# Swapping side chains on a minibinder for a DUF2027 protein

The target is a DUF2027 domain-containing protein from Bacteroidota.

Target sequence: MIRIQELKAGDFVLAEYEGQQRMGEVTRVDGDQKQVAVETDVQEFWYEPQHLYPIPLSDESLRSLNFEKEEKEDGSVKYKKGSFRLLIAKKDDFSAIEIWYREDKRYQPNVHYIHQLQNHYLQMTKIHLTRDVMV

Starting minibinder: GFIVTHRGVTYRVEPELRRGRYGPSVELRFRSEAEPNRIQAQAAIRRRSGRIFVWVMMEGRARSFDMSDLRNLSDADLYRAVAERGLREVQ

Co-folded model of the target and the binder:
């Protein structure tokens, strides 16, 4: 179950209805009523927390957010978006990440999900981490 | 808003115009008298190219339908028709 207190408008989650999970963007959070509005590729709906799931950090999820991947000779991998960097010590191992923006480097062993990364990205860069929207 | 009663439950229905990534829509939120702080059901209405498309969700169930035959109704009459059909279709 996702922790609703971690969610903000702009965060990405999986929203479940009709037995299917769909990736969507949080548009509004009602913490008092414990309901979250999520816009998927079908329609924006309000969800209770038991129907929302976090998106794990992965090569696929980071690339869906337009991160560029750089594999190093020592086996480590750097994911880049603008001046923001996400580093892992071993390919496909997101159990502990290091994030970097300018001189601000942070070791983040408790960040496992895209919405958690988005919140750190926002704190560090003051810009929301979103998908690029093609015109 | 307006009131709709279905299977003995009275809902207050609150319309809201939304301007999202995929264009404008009207969102109907349904709250029962018993739980006035919780959205029990919801609908979305999109007008596009003379067509009216509707999505409704309640309790994790969702339905969609074309209501283009009602394109000449006032907004108030359309929203009521959507609410009544929507509750019927998802319950």

Every structure and outcome here is computed rather than measured, with each effect judged by comparing predicted interfaces.

## Design 1: R29K and R38Q

Relative to the starting binder, our first reference, R29K with R38Q greatly weakens the predicted association. The binder's Arg29 sits near the target's like-charged Arg28, while its loop residue Arg38 forms a salt bridge with the target's Glu48. Glutamine has no charge to offer that bridge, which may matter, but the variant has no reliable pose and the swaps cannot be separated.

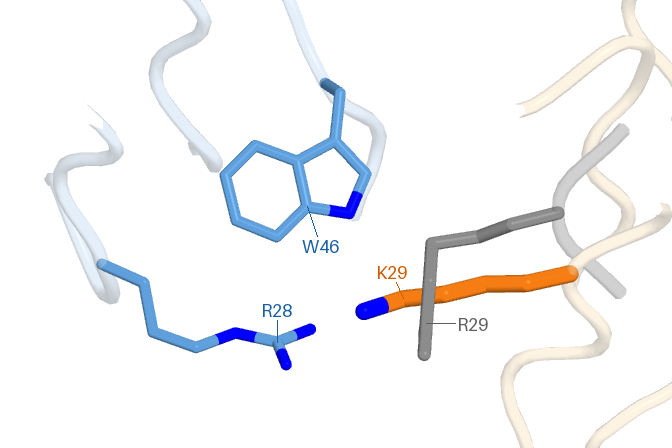
R29K near the target's Arg28 and Trp46, with the old side chain in gray, the new one in orange and target residues in blue. These views use one predicted model apiece and draw its polar contacts as dashes; some don't hold up in repeat predictions, and the text doesn't count them.

## Design 2: A44V

A44V appears detrimental to predicted binding. The binder's Ala44, on strand 4, rests against the target's Gln43. Valine's branched side chain may fit poorly there, though the model cannot place this variant firmly enough to show a clash.

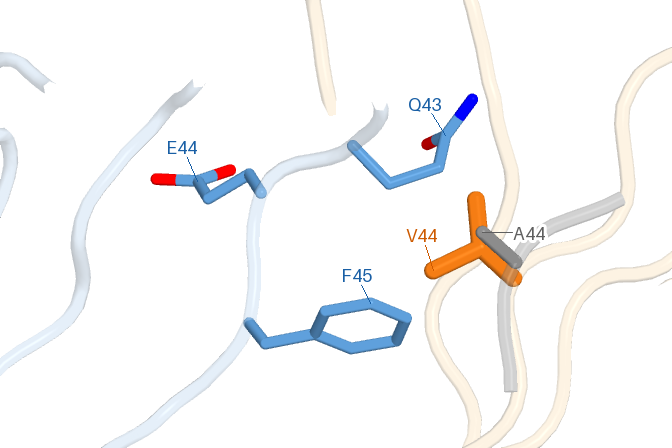
A44V beside the target's Gln43, Glu44 and Phe45.

## Design 3: E27R and W55Q

For binding to the target, E27R with W55Q is predicted to be strongly detrimental. The binder's Glu27 pairs with the target's Arg28 and hydrogen-bonds to Trp46, while its Trp55 lies against the target's Gln43. Reversing the charge and removing the broad ring could each hurt, and no trustworthy pose emerges to tell us more.

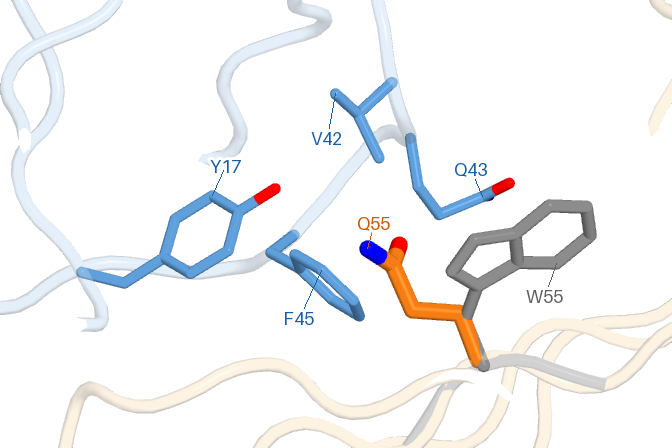
W55Q laid onto the reference pose, by the target's Tyr17, Val42, Gln43 and Phe45.

## Design 4: R18F and E27N

Swapped into the reference, R18F and E27N leave modelled binding about the same. On strand 2, the binder's Arg18 forms a salt bridge with the target's Glu44 but also presses against the like-charged Arg28. Phe18 instead leans on the target's Glu39 and Glu44. The binder's Asn27 gives up the bonds to Arg28 and Trp46 and only grazes Glu44. Lost attractions and relieved repulsions may cancel, and neither swap is kept.

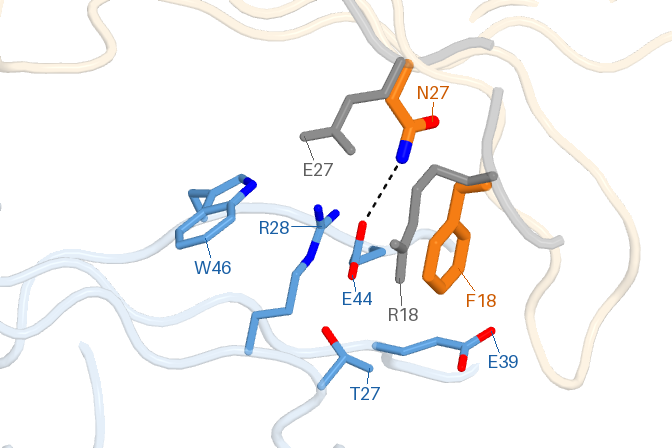
R18F and E27N among the target's Thr27, Arg28, Glu39, Glu44 and Trp46.

## Design 5: E16M

The E16M mutant is classed as sharply affinity-reducing in the prediction. The binder's Glu16 forms a salt bridge with the target's Arg28, which uncharged methionine cannot do. The pose becomes uncertain, suggesting that this charge pair helps position the starting binder.

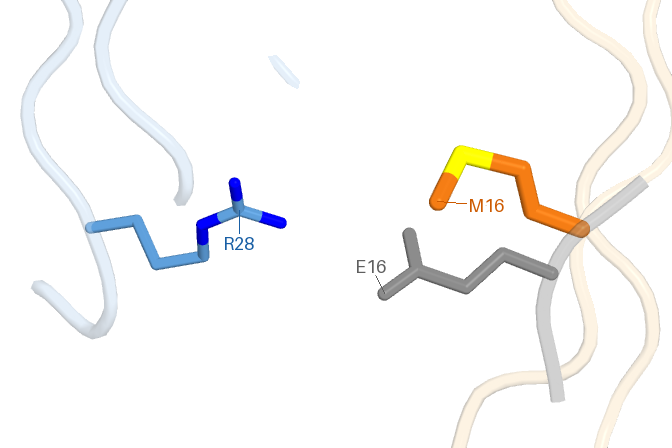
E16M opposite the target's Arg28.

## Design 6: R46K

With R46K, the binder's predicted affinity rises. Lys46, on strand 4, keeps the positive charge and the hydrogen bond that arginine makes to the target's Gln43. Elsewhere, the binder's Ala62 gains contact with the target's Phe45, and its Arg63 loses a salt bridge to the target's Glu18. These shifts do not clearly explain the gain. This design becomes the reference.

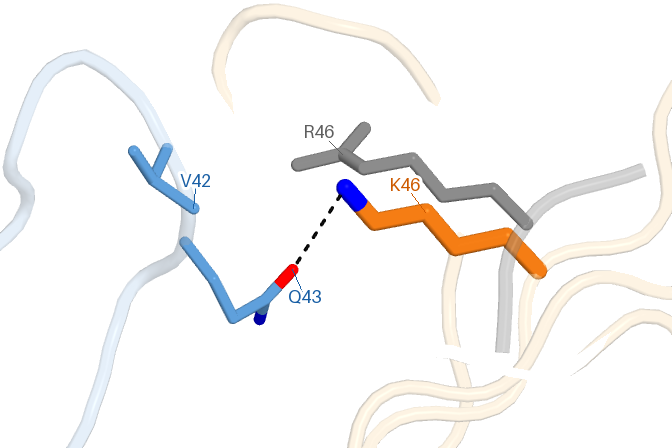
R46K next to the target's Val42 and Gln43.

## Design 7: E16N and R38K

Relative to the new reference, E16N with R38K greatly weakens the modelled association. The binder's Lys38 could in principle preserve the salt bridge to the target's Glu48, but its Asn16 has no charge to pair with the target's Arg28. Position 16 is the likelier cause, given E16M, although there is no dependable pose to check.

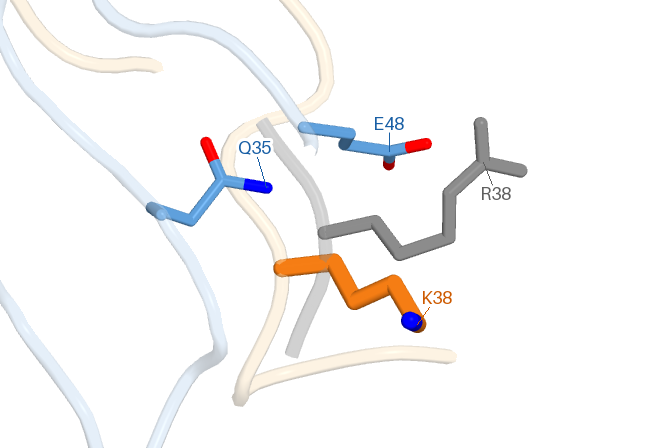
R38K near the target's Gln35 and Glu48.

## Design 8: A44L and A62L

Together, A44L and A62L appear detrimental to predicted binding. The binder's Leu44 still touches the target's Gln43. On strand 6, its Leu62 keeps alanine's contacts with the target's Tyr17 and Phe45 and the backbone hydrogen bond to Glu18, and now lies against Glu18 too. The binder's Arg63 regains its salt bridge, while its Arg31 loses a hydrogen bond to the target's Gln33. The contacts give no clear cause, but both attempts to enlarge Ala44 have fared worse.

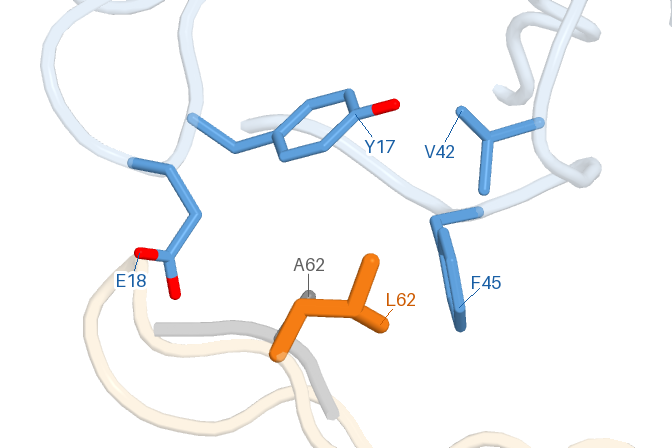
A62L beside the target's Tyr17, Glu18, Val42 and Phe45.

## Design 9: R18Y and Q40T

For binding to the target, R18Y with Q40T is predicted to be beneficial. The binder's Tyr18 gives up arginine's salt bridge to the target's Glu44 but escapes the repulsion from Arg28. It lies against Glu39 and Glu44 and hydrogen-bonds to Glu39. The binder's Tyr22 also settles along the target's Glu39, Thr40 and Asp41, while its Glu27 loses the bond to Trp46.

Binder position 40 has no lasting target contact before or after, so Tyr18 is the more plausible contributor, though it is not tested alone. Both swaps enter the reference.

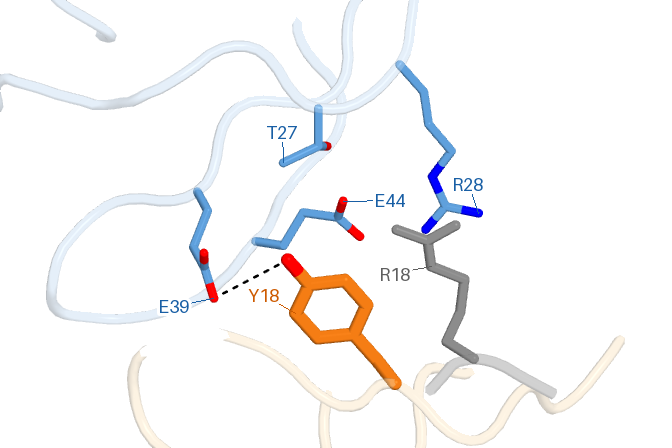
R18Y among the target's Thr27, Arg28, Glu39 and Glu44.

## Design 10: Q42Y and W55D

Swapped into the reference, Q42Y and W55D severely impair modelled binding. The binder's Gln42, on strand 4, lies against the target's Phe45 and Trp46 and hydrogen-bonds to the Trp46 backbone, while its Trp55 now touches the target's Val42. The variant adopts a different pose: Tyr42 stays by Trp46 but bonds to the target's Asp30, and Asp55 meets Phe45. Losing the bond to the backbone, or putting a charge against a nonpolar surface, could be responsible.

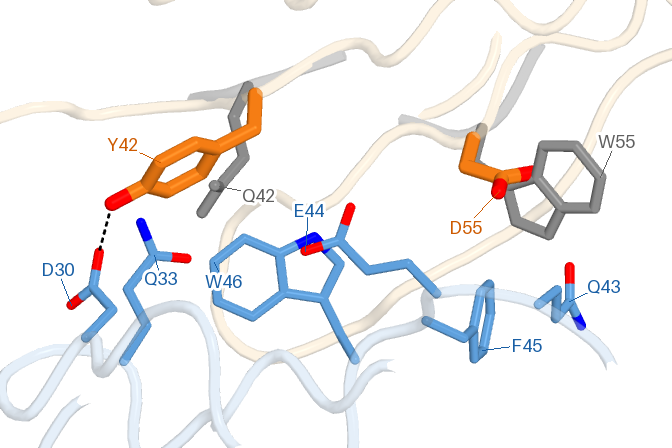
Q42Y and W55D, with the old binder laid onto the new pose, near the target's Asp30, Phe45 and Trp46.

## Design 11: Y18F and Y22H

The Y18F, Y22H mutant is predicted to be strongly affinity-reducing. Without a hydroxyl, the binder's Phe18 stays against the target's Glu44 but lets go of Glu39. Its loop residue His22 still touches the target's Glu39 and Asp41, and trades packing against Thr40 for a hydrogen bond to that residue's backbone. The binder's Ser25 and Glu27 both lose the hydrogen bonds to the target's Gln43 that they make in the reference, suggesting that the disturbance spreads.

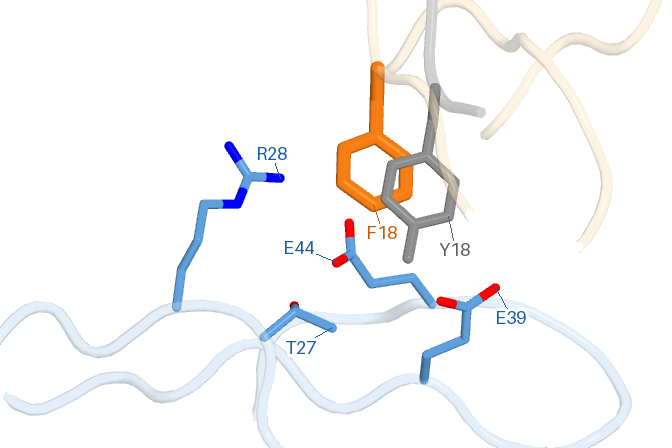
Y18F by the target's Thr27, Arg28, Glu39 and Glu44.

## Design 12: Y18S

With Y18S, predicted affinity falls steeply. Serine has a hydroxyl but lacks tyrosine's reach, and makes no sustained contact with the target. The binder's Tyr22 also slips off the target's Glu39 and Thr40, and its Ser25 releases Gln43. This single swap suggests that Tyr18 supports the neighboring contacts as well as making its own.

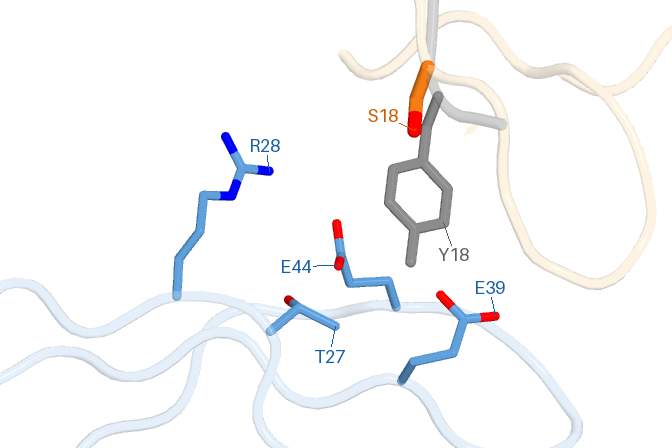
Y18S facing the target's Thr27, Arg28, Glu39 and Glu44.

## Design 13: I39N and Q42I

Relative to the reference, I39N with Q42I greatly weakens the computed association. The binder's loop residue Ile39 rests on the target's Trp46 and makes a backbone hydrogen bond to Gln35. Asparagine is a more polar partner for that ring, and isoleucine at binder position 42 cannot reproduce glutamine's bond to the Trp46 backbone. Both swaps may undermine the same patch, but the pose is too uncertain to confirm it.

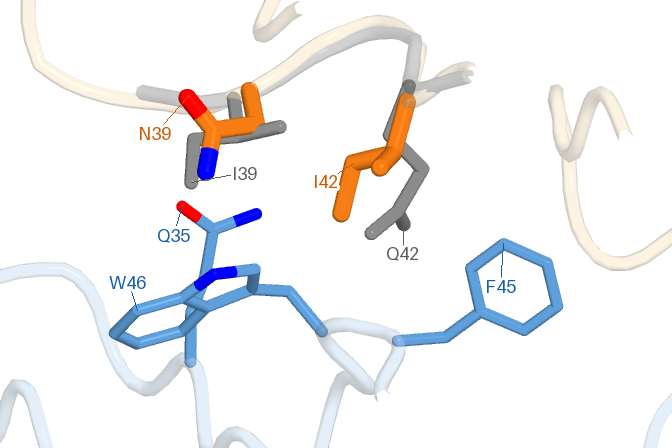
Q42I and I39N laid onto the reference pose, around the target's Gln35, Phe45 and Trp46.

## Design 14: S25A

S25A appears highly detrimental to predicted binding. Removing the hydroxyl from the binder's Ser25, on strand 3, ends its hydrogen bond to the target's Gln43. The binder's Tyr18 also loses its packing against the target's Glu39, and its Tyr22 leaves Glu39 and Thr40. Mirroring Y18S, this suggests that the serine and the tyrosines hold one another in place.

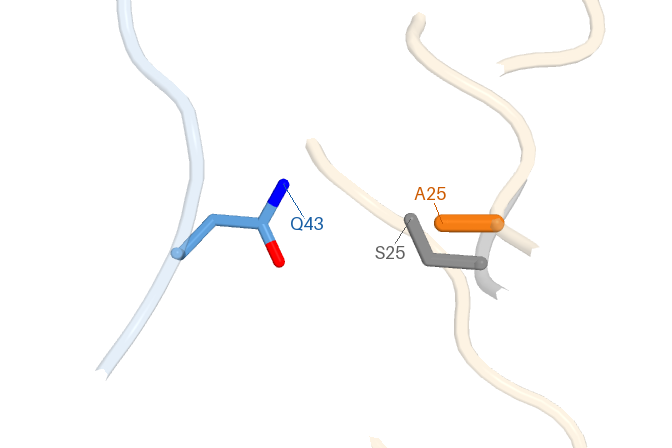
S25A opposite the target's Gln43.

## Design 15: R38H and R61Y

For binding to the target, R38H with R61Y is expected to be very detrimental. The binder's His38, shorter than arginine and mostly uncharged, trades the salt bridge with the target's Glu48 for packing and a hydrogen bond with Gln35. Binder position 61 only brushes the target's Glu18 either way. The lost bridge is a plausible cause, though the binder's Ser25 and Glu27 also release the target's Gln43.

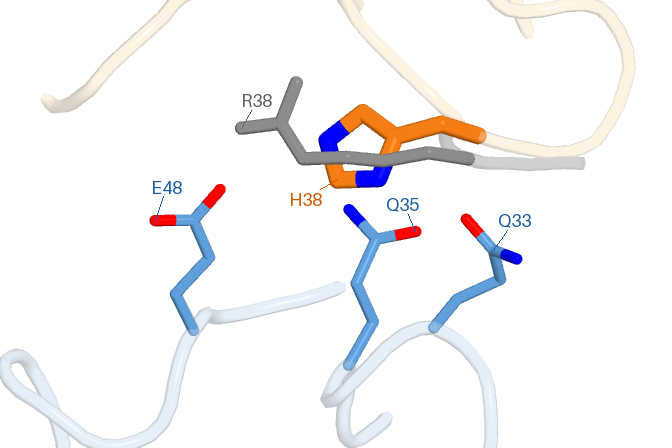
R38H among the target's Gln33, Gln35 and Glu48.

## Design 16: Y18F and Y22R

Swapped into the reference, Y18F and Y22R badly impair predicted binding. The binder's Phe18 touches the target's Thr27 and Glu44 but again loses Glu39. Its Arg22 contacts the target's Asp41 and bonds to its backbone, forming no salt bridge and leaving Glu39 and Thr40. The binder's Ser25 and Glu27 again lose the target's Gln43. The Tyr18 hydroxyl looks useful, but both Y18F designs also replace Tyr22, so its share is unknown.

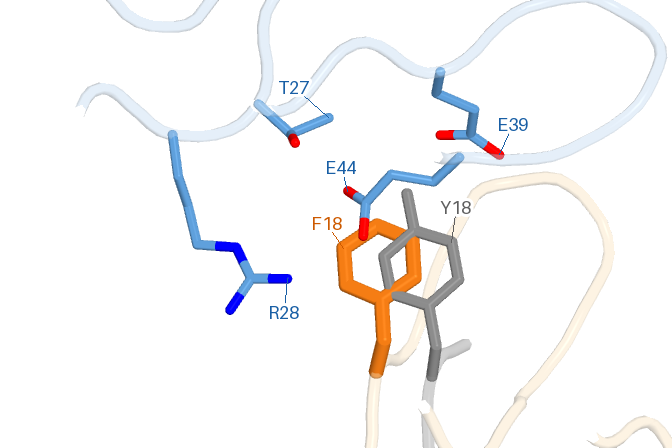
Y18F near the target's Thr27, Arg28, Glu39 and Glu44.

## Design 17: R38K and W55P

The R38K, W55P mutant is predicted to be affinity-enhancing. The binder's Lys38 preserves the salt bridge with the target's Glu48. On strand 5, where Trp55 touches only the target's Val42, Pro55 nestles against Val42, Gln43 and Phase-neighbor Phe45. The binder's Val56 and Arg63 gain backbone hydrogen bonds to the target's Tyr17, although its Glu16 loses the bridge to the target's Arg28.

The compact, nonpolar proline may let the strands sit closer to the target, but neither swap is tested alone. Both are carried into the reference.

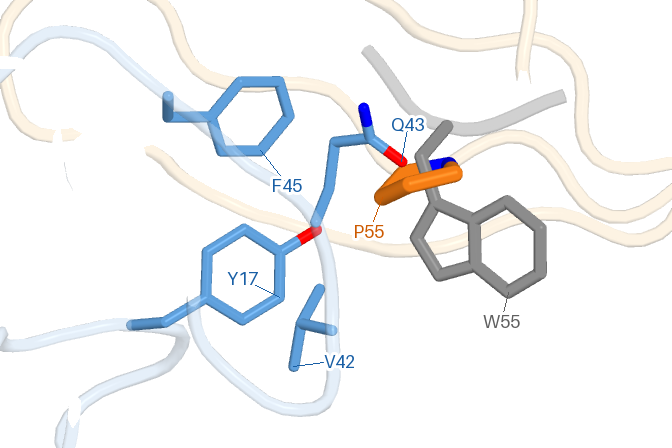
W55P beside the target's Tyr17, Val42, Gln43 and Phe45.

## Design 18: Y22W and S25A

With Y22W and S25A, modelled affinity drops sharply. The binder's Tyr22, which lines the target's Glu39, Thr40 and Asp41, becomes bulkier, and its Ser25 loses the hydroxyl that bonds to the target's Gln43. No convincing pose results. Since S25A is already very costly alone, this says little about tryptophan.

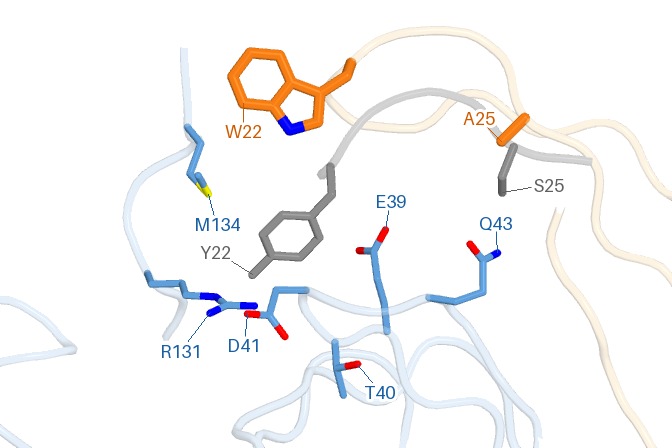
Y22W and S25A laid onto the reference pose, near the target's Glu39, Thr40, Asp41 and Gln43.

## What this target wants from a binder

The best overall is design 17, which carries R18Y, R38K, Q40T, R46K and W55P. Its interface is modelled with confidence, and it is predicted to bind far better than the start.

Final sequence: GFIVTHRGVTYRVEPELYRGRYGPSVELRFRSEAEPNKITAQAAIKRRSGRIFVPVMMEGRARSFDMSDLRNLSDADLYRAVAERGLREVQ

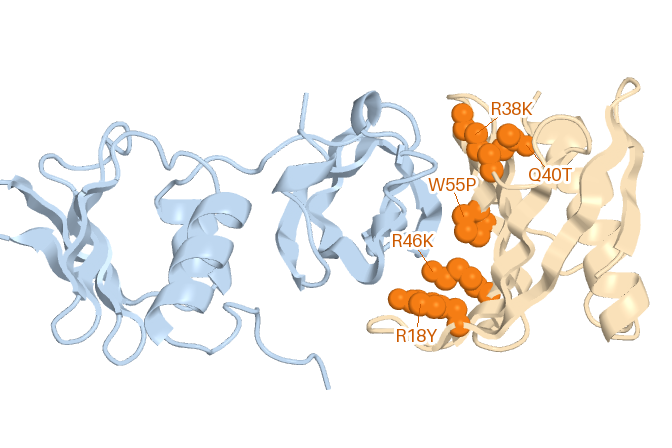
The final complex, with the target in pale blue, the binder in pale orange and side chains that differ from the start as orange spheres.

Along the target's stretch from Glu39 to Glu44, the predictions favor tyrosines at binder positions 18 and 22 and serine at 25. Single swaps give the firmest evidence for Tyr18, which bonds to Glu39, and Ser25, which bonds to Gln43. They also favor a small alanine at binder position 44 and lysine over arginine at 46, where it ends up bonding to the target's Val42 backbone.

Paired swaps suggest keeping the binder's nonpolar Ile39 and hydrogen-bonding Gln42 at the target's Trp46, a positive charge at binder position 38 for the target's Glu48, and a compact proline at binder position 55 against the target's Val42, Gln43 and Phe45. Binder residues 56 and 62 to 64 complete the interface at the target's Tyr17 and Glu18, largely through backbone hydrogen bonds.

The predictions disfavor shrinking the binder's Tyr18, removing its Ser25 hydroxyl or enlarging its Ala44 and, less certainly, putting polar side chains at position 55. Neutralizing the binder's Glu16 is also costly in the early designs, although its salt bridge is absent from the final model.